# Antibody variants against a FeoA-like domain

The target is a ferrous iron transporter FeoA-like domain-containing protein from Phycisphaerales.

Target sequence: MVATESQQVYTVGVIVTEPTRTKPIRLTQLAQGQSARLDSSSLPDIQTEELRAMGLGPECELRVCKMGEPCIIWLGSGAGGCRIALAKKLADHLHVRPC

Starting antibody Fv, with its heavy (HC) and light (LC) chains each numbered sequentially: VH: QVQLVQSGAEVKKPGSSVKVSCKASGGNYGYSFWGWVRQAPGQGLEWVGSVIPVYGDPNYARKFQGRVTITADKSSNIAYMELTSLRFEDTAVYYCARNSHKELSGGIVRAEGGLTVWGQGTTVTVSS VL: QSALTQPPSASGSPGQSVTISCTGTYNDKEYIEFVSWYQQHAGKVPKLMIFEVSKRPSGVPDRFSGSKSGNTASLTVSGLQAEDEADYYCSSENEIGIIYVFGGGTKLTVL

Structure prediction before any mutation:
């Protein structure tokens, strides 16, 4: 389930509105080749911590190498990337914001 | 430490089939990559195909499409490569090999490239 | 069949550095990003020396290094030693790490 948020920010004498952010979607909703950043995880803490230890987090761009069973994603940039295979059931518990 | 032990040498006639087995010592690695590489006498390494048992369908080099079947049984930790319609040029040592990986909690696998563990090889000789 | 092109031979004297090239003919950049190098002594099984362009497995000496520039990967062996005499193969895999292709191999001779 994905929701769009709108924000308004006020400064002295001027109204400033920020663009509406895209709603998070499930990782499994990305297409092969598409990039995104992690928004949230509903996996148990142990599994979430393991993924974060490998670099899966909001600060790291991921890219879908294969969407299927398994889902294969690539974390990082350049020649030093890391590949992770996830069962599709687990990938359904990861929400991402497309880049 | 994982070790790969392959079935013994085979002598086959043209037109027949061969099935080579590869058993890993160590736990059940259903998420493990099983690769097959061959080397004809005096020649280089040639990729045949691979499978990851939990994720199903094998991948084959185009040259072997239609003649090779690669399977693996995650419960017994044995992989197989079967090559049919054998030709003289199929004479080679056939290696099984696995990449480095780290299995994490429940269906998460960190895969690294490169074939880190190799079987001892199985010599298949095709002669009339 | 995609080809990875290696020189058939290379040589150097003990203590020198030797670089072995591996040039792809692919139009697909993903395959070039995942190059590995294997060492094979006569009568032995191959041994992984470099993966993912420049990473060394545990136990491989740091005098073995890998790099990539454009469509060419390179293996450099510095401080050349007699035991480095072997055949060397590059290989690449697609982005998902399932398919390998090998170069034709380079016979490295230590003079």
């Amino acid at each position: 389930m994905v929701a769009t948020e709108s924000q308004q920010v006020y400064t002295v004498g001027v109204i400033v509105t920020e663009p509406t952010r895209t709603k998070p979607i499930r990782l499994t909703q990305l297409a092969q080749g598409q990039s995104a950043r992690l928004d949230s995880s509903s996996l148990p803490d142990i599994q979430t911590e393991e993924l974060r230890a490998m670099g899966l987090g909001p600060e790291c761009e991921l890219r879908v190498c294969k969407m299927g069973e398994p889902c294969i994603i690539w974390l990082g940039s350049g020649a030093g990337g890391c590949r992770i295979a996830l069962a599709k059931k687990l990938a359904d518990h990861l929400h991402v914001r497309p880049c | 430490q994982v070790q790969l032990v392959q079935s013994g040498a085979e002598v086959k006639k043209p037109g027949s089939s061969v099935k080579v087995s590869c058993k890993a010592s160590g736990g059940n690695y259903g998420y493990s990559f099983w690769g097959w590489v061959r080397q004809a006498p005096g020649q280089g390494l040639e990729w045949v195909g691979s499978v990851i048992p939990v994720y199903g369908d094998p991948n084959y080099a185009r040259k072997f499409q239609g003649r090779v079947t690669i399977t693996a049984d995650k419960s017994s930790n044995i992989a197989y490569m079967e090559l049919t319609s054998l030709r003289f040029e199929d004479t080679a040592v056939y290696y099984c090999a696995r990449n480095s990986h780290k299995e994490l909690s429940g269906g998460i696998v960190r895969a690294e490239g490169g074939l880190t563990v190799w079987g001892q090889g199985t010599t298949v000789t095709v002669s009339s | 069949q995609s080809a990875l092109t290696q020189p058939p031979s290379a040589s150097g004297s003990p203590g020198q550095s030797v670089t072995i090239s591996c040039t792809g003919t692919y139009n697909d950049k993903e395959y070039i990003e995942f190059v590995s190098w294997y060492q094979q002594h006569a009568g032995k099984v191959p041994k992984l020396m470099i993966f993912e362009v420049s990473k060394r497995p545990s136990g491989v000496p740091d005098r073995f290094s890998g790099s990539k520039s454009g469509n060419t990967a390179s293996l450099t062996v510095s401080g050349l030693q007699a035991e480095d005499e072997a055949d060397y193969y590059c290989s690449s895999e697609n982005e998902i790490g399932i398919i390998y292709v090998f170069g034709g191999g380079t016979k490295l001779t230590v003079l």

All structures and binding effects here are computed, and none has been measured.

## CDR-H3 along the target's strand

The first variant swaps HC glycine 107 to isoleucine and is predicted to bind more weakly than the starting design. HC Gly107 forms a backbone hydrogen bond with the target's Ala87. With isoleucine there is no reliable model of the complex, but a branched side chain may crowd the site or restrict the bend that glycine allows. The starting design remains the current lead.

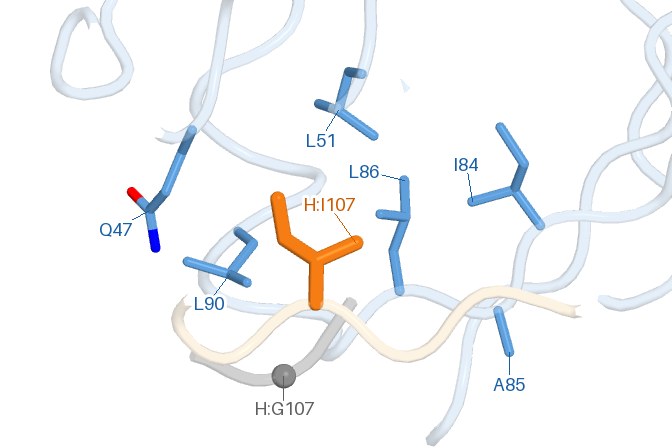
HC glycine 107 to isoleucine near target Gln47, Leu51, Leu86 and Leu90, with the old residue gray, the new one orange and the target blue. Here and below, any dashes link polar atoms that lie close in one sampled model; the discussion ignores those that don't recur across predictions.

Swapping HC alanine 111 to leucine gives a variant predicted to bind more tightly. Alanine offers only a backbone hydrogen bond to target Arg83. Leucine keeps that bond and settles against target Ile72, Arg83 and Ala85, so the gain probably comes from covering nonpolar surface that alanine cannot reach. This becomes the current lead.

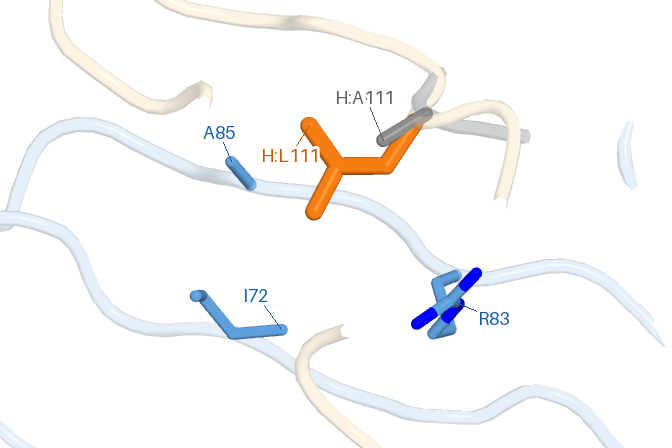
HC alanine 111 to leucine, with target Ile72, Arg83 and Ala85.

## The light-chain loops and nearby heavy-chain positions

Together, HC arginine 110 to glutamine, LC tyrosine 31 to glycine and LC isoleucine 96 to asparagine leave predicted binding about the same. HC Gln110 retains arginine's contact with target Met54 and adds Ile84, suggesting that the charge is dispensable. LC Asn96 still meets target Lys66 but gives up Cys65 and Ile72, while LC position 31 has no consistent contact either way. Gains and losses may cancel, and the swaps are dropped.

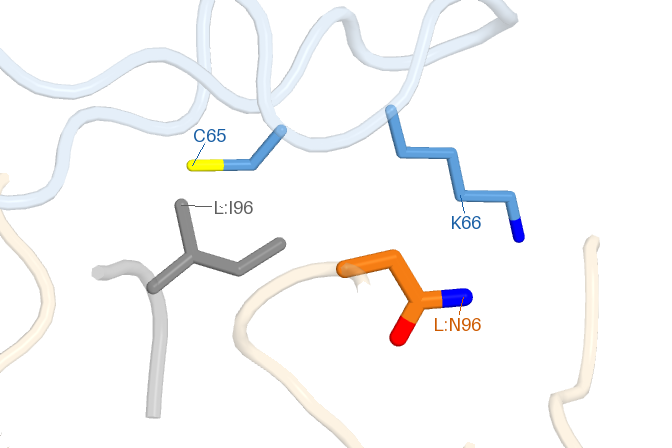
LC isoleucine 96 to asparagine beside target Cys65 and Lys66, with the old binder overlaid on the new pose.

LC phenylalanine 34 to leucine, tried alone, makes no real difference to predicted binding. Phenylalanine rests against target Trp74, and leucine does likewise while also reaching Arg83. An aliphatic side chain seems to serve as well as a ring here. The current lead stands.

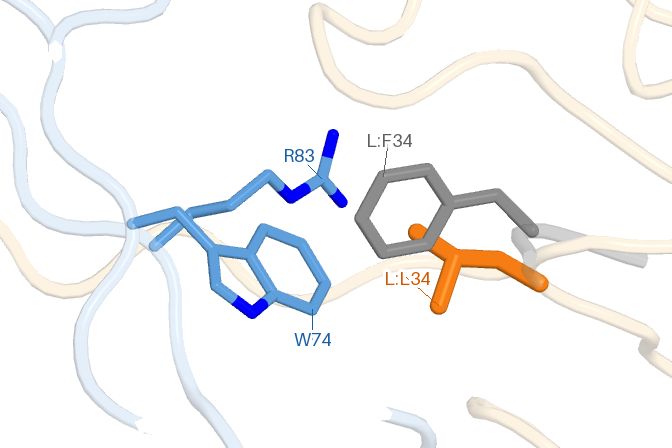
LC phenylalanine 34 to leucine, with target Trp74 and Arg83.

The next variant combines HC valine 54 to proline, LC lysine 55 to serine and LC isoleucine 96 to valine, and is predicted to bind about as tightly as the current lead. HC position 54 loses a faint contact with target Glu69, and LC position 55 stays unengaged. The shorter LC Val96 leaves target Ile72 and only grazes Gln32, Cys65 and Lys66.

Elsewhere, HC Tyr55 parts from target Pro70 as HC Ile52 meets it, HC Tyr31 reaches target Ala87, and the LC Gly97 backbone hydrogen-bonds to target Arg83. These shifts may offset one another, and no swap is kept.

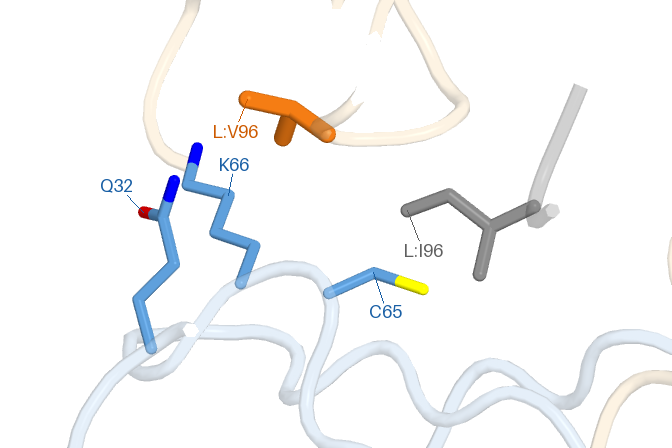
LC isoleucine 96 to valine near target Gln32, Cys65 and Lys66, with the old binder overlaid on the new pose.

## The helical face and the rim of the site

With HC serine 105 to lysine, HC isoleucine 108 to aspartate and HC glycine 113 to aspartate, the antibody is predicted to bind far more weakly. In the current lead, HC Ser105 touches target Gln47 and hydrogen-bonds to Glu50 through both backbone and side chain. HC Ile108 nestles among target Gln47, Leu51, Leu86 and Leu90, and HC Gly113 merely brushes Arg83.

The variant yields no trustworthy pose and is discarded. Placing a carboxylate among leucines is the likeliest cost, although none of the swaps is tested alone.

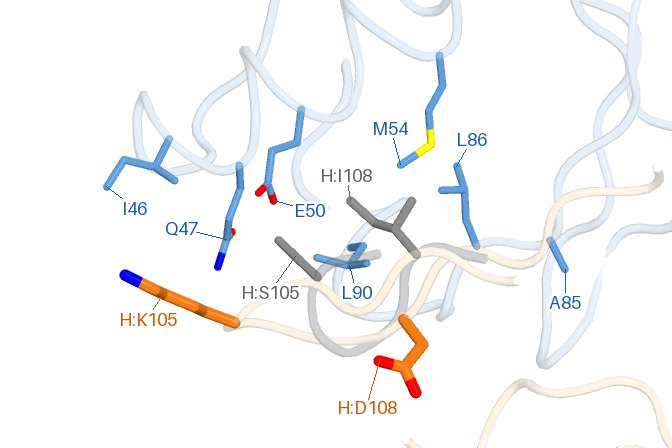
HC isoleucine 108 to aspartate and HC serine 105 to lysine, with target residues including Gln47, Glu50, Leu86 and Leu90.

Predicted binding holds steady when HC tyrosine 55 to histidine is paired with LC glutamate 52 to glycine. HC Tyr55 lies against target Glu69 and Pro70. Histidine loses Pro70 but stays on Glu69 and hydrogen-bonds to its backbone, and HC Tyr31 also gains a hydrogen bond to that glutamate. LC position 52 has no lasting contact before or after. Polar bonds appear to make up for the lost packing, and the current lead is retained.

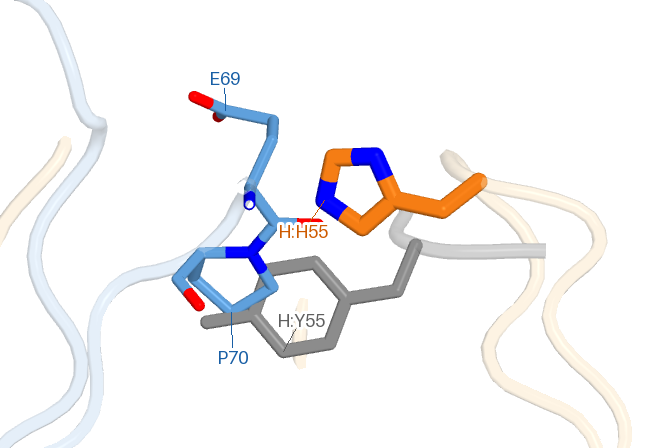
HC tyrosine 55 to histidine beside target Glu69 and Pro70, with the old binder overlaid on the new pose.

HC glycine 106 to valine, LC tyrosine 31 to lysine and LC asparagine 94 to aspartate also leave predicted binding essentially unchanged. Before and after, HC position 106 skims target Gln47 and Leu90, LC position 94 skims target Arg83, and LC position 31 is not engaged. Such marginal positions may simply tolerate change. HC Ser105 loses its backbone bond to target Glu50 with no evident net cost. The variant is set aside.

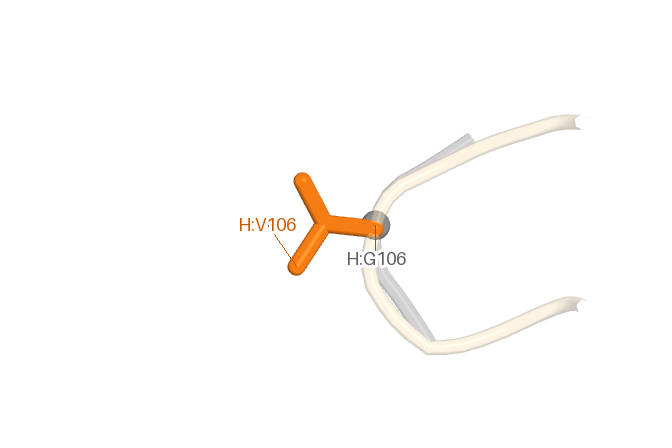
HC glycine 106 to valine, with no target residue close enough to be drawn.

A variant carrying HC isoleucine 108 to glutamine and HC leucine 111 to alanine is predicted to bind much more weakly. It replaces both the isoleucine among the target's leucines and the leucine covering target Ile72 and Ala85, and no dependable pose emerges. Alanine at HC 111 allows a modelled complex in the starting design, so the polar residue at HC 108 probably adds a cost of its own. Neither swap is kept.

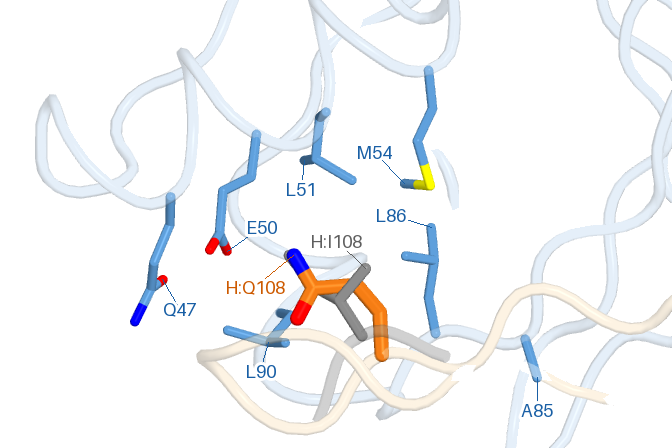
HC isoleucine 108 to glutamine, with target residues including Gln47, Leu51, Leu86 and Leu90.

## Around target Cys65 and Arg83

After LC glutamate 95 to proline and LC isoleucine 96 to serine, the antibody is predicted to bind more tightly. LC Pro95 preserves the contact with target Cys65 and the backbone hydrogen bond to Arg83. It cannot form glutamate's salt bridge with target Arg63, but LC Glu30 takes that over. LC Ser96 touches only target Cys65, giving up Lys66 and Ile72.

The contacts alone do not explain the gain. Proline may stiffen CDR-L3 in a useful shape, but the credit belongs to the pair, and both swaps enter the current lead.

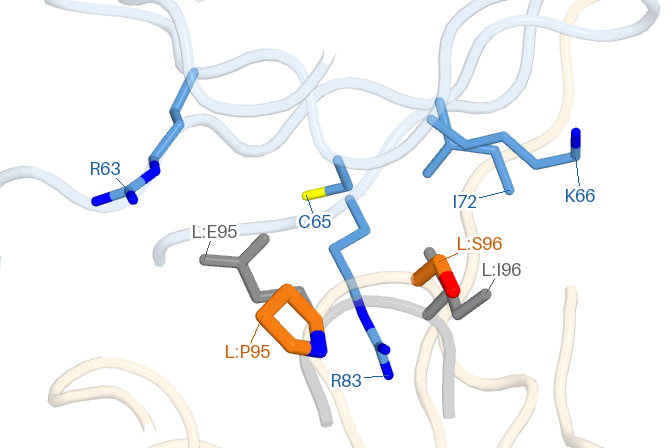
LC isoleucine 96 to serine and LC glutamate 95 to proline, with target Arg63, Cys65, Lys66, Ile72 and Arg83.

LC phenylalanine 34 to methionine plus LC glutamate 52 to arginine is predicted to bind neither more tightly nor more weakly. Methionine covers target Trp74 and Arg83 as phenylalanine does. Where LC Glu52 only brushes target Gly81 and Arg83, arginine hydrogen-bonds to the backbone of Ala79 and Gly81. Bonds to a loop may gain little over bonds to water. The current lead is unchanged.

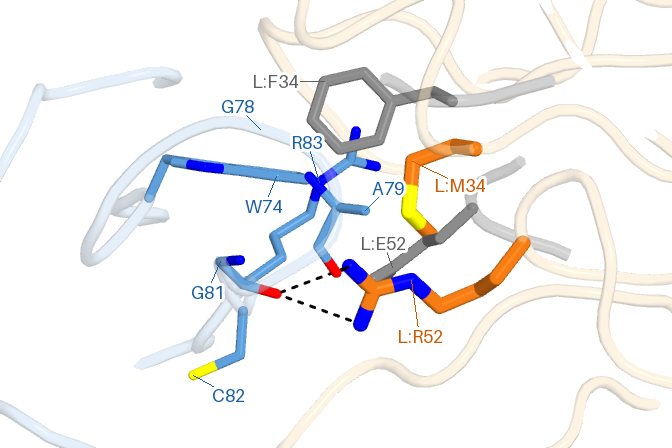
LC glutamate 52 to arginine and LC phenylalanine 34 to methionine, with target residues including Trp74, Ala79, Gly81 and Arg83.

For LC glycine 97 to glutamine, the prediction is weaker binding. Glycine has only a light contact with target Arg83 and glutamine has no persistent one, but the losses spread further. LC Asn94 loses a backbone bond to target Arg83, LC Pro95 leaves target Cys65, and HC Tyr55 leaves target Glu69. Glycine probably permits a loop shape that positions its neighbours, and it stays.

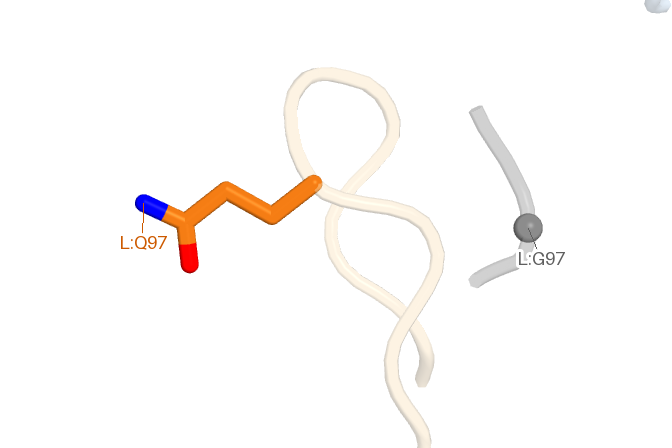
LC glycine 97 to glutamine, with the old binder overlaid on the new pose and no target residue near enough to be drawn.

## CDR-H2 and the target's Glu69 loop

Combining HC tyrosine 55 to phenylalanine, HC leucine 111 to glutamate and LC serine 96 to glutamate gives a variant predicted to bind far more weakly. The ring at HC 55 shifts from target Glu69 and Pro70 to Lys66 and Ile72. LC Glu96 keeps target Cys65 and adds a salt bridge to Arg63. HC Glu111 keeps its backbone bond and packing with target Arg83 and forms a salt bridge to it, but abandons Ile72 and Ala85.

Given the earlier gain from leucine, a charge on this nonpolar patch is a plausible cause, though not an isolated one. The new salt bridges do not compensate, and the variant is dropped.

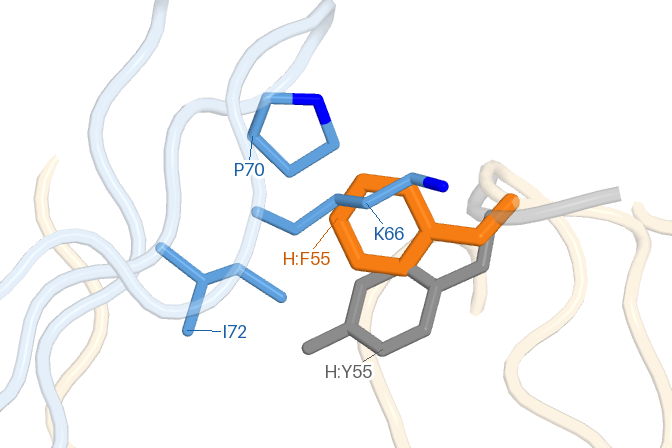
HC tyrosine 55 to phenylalanine near target Lys66, Pro70 and Ile72, with the old binder overlaid on the new pose.

Little changes in predicted binding with HC tyrosine 55 to tryptophan, HC serine 105 to phenylalanine and HC glutamate 112 to glutamine. Tryptophan leaves target Glu69 and spans Pro70, Ile72 and Ala85. HC Phe105 trades serine's hydrogen bonds with target Glu50 for contact with Ile46. HC position 112 still only grazes target Arg83, and LC Ser96 slips off Cys65. Added nonpolar contact may balance the lost bonds, and the current lead stays.

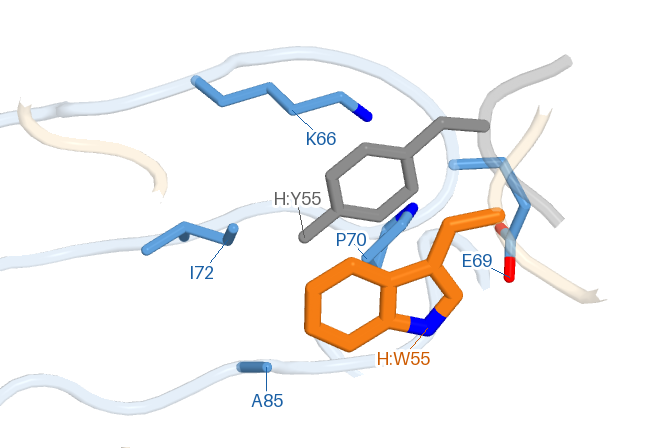
HC tyrosine 55 to tryptophan, with target Lys66, Glu69, Pro70, Ile72 and Ala85.

The variant with HC tyrosine 55 to asparagine, HC aspartate 57 to glutamate and LC phenylalanine 34 to leucine is predicted to bind more tightly. HC Asn55 replaces the ring's packing with a hydrogen bond to the backbone of target Glu69. HC Glu57, one carbon longer than the unengaged aspartate, forms a salt bridge with target Lys66. HC Tyr31 now hydrogen-bonds to target Glu69 and lies against Pro70 and Ala87.

LC Leu34 keeps target Trp74 but not Arg83, LC Glu33 leaves Trp74, and LC Asn94 loses its backbone bond to Arg83. Since the leucine swap alone is neutral in an earlier lead, the heavy-chain pair is the likelier source of the gain. All three swaps are carried forward.

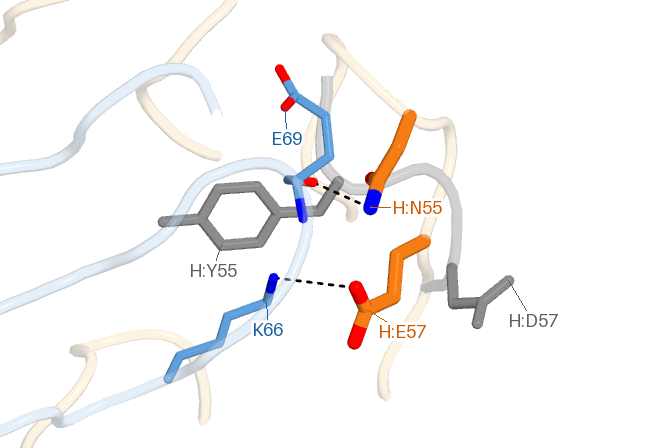
HC tyrosine 55 to asparagine and HC aspartate 57 to glutamate beside target Lys66 and Glu69, with the old binder overlaid on the new pose.

## What the target wants from a binder

This last variant is the best overall. Its interface is modelled with confidence, and it is predicted to bind far more tightly than the starting design. It differs from the start by HC Asn55, Glu57 and Leu111 and LC Leu34, Pro95 and Ser96.

Final sequence: VH: QVQLVQSGAEVKKPGSSVKVSCKASGGNYGYSFWGWVRQAPGQGLEWVGSVIPVNGEPNYARKFQGRVTITADKSSNIAYMELTSLRFEDTAVYYCARNSHKELSGGIVRLEGGLTVWGQGTTVTVSS VL: QSALTQPPSASGSPGQSVTISCTGTYNDKEYIELVSWYQQHAGKVPKLMIFEVSKRPSGVPDRFSGSKSGNTASLTVSGLQAEDEADYYCSSENPSGIIYVFGGGTKLTVL

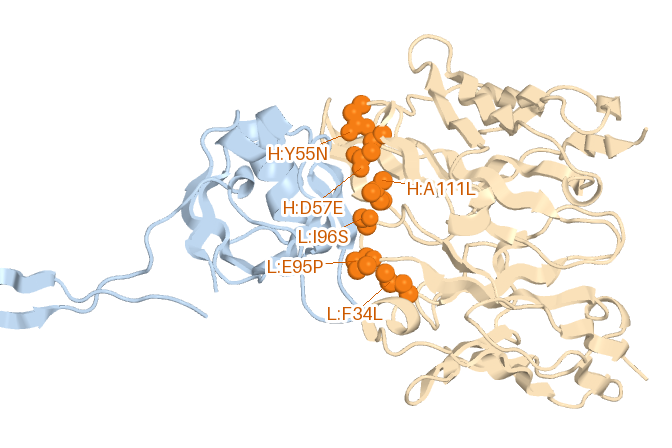
The whole final complex, with the target pale blue, the binder pale orange and side chains that differ from the start as orange spheres.

The predictions favor a CDR-H3 that runs along the target's strand, with HC Gly107, Val109 and Leu111 making backbone bonds to target Ala87, Ala85 and Arg83. Nonpolar side chains suit this core: isoleucine at HC 108 for target Leu51, Leu86 and Leu90, and leucine at HC 111 for target Ile72 and Ala85. HC Leu104 and Arg110 cover target Met54.

Around the core, the favored design has HC Tyr31 and Asn55 bonding to target Glu69. Glutamates at HC 57, LC 30 and LC 93 face target Lys66, Arg63 and Arg83, respectively. LC Pro95 and Ser96 sit against target Cys65, and phenylalanine, leucine or methionine at LC 34 can cover target Trp74.

The predictions argue against replacing the glycines at HC 107 and LC 97 with bulky residues. They also disfavor polar or charged side chains at HC 108 and a charge at HC 111, although that evidence comes from combined swaps. An extra hydrogen bond or salt bridge does not by itself ensure tighter predicted binding, particularly when nonpolar contact in the core is given up for it.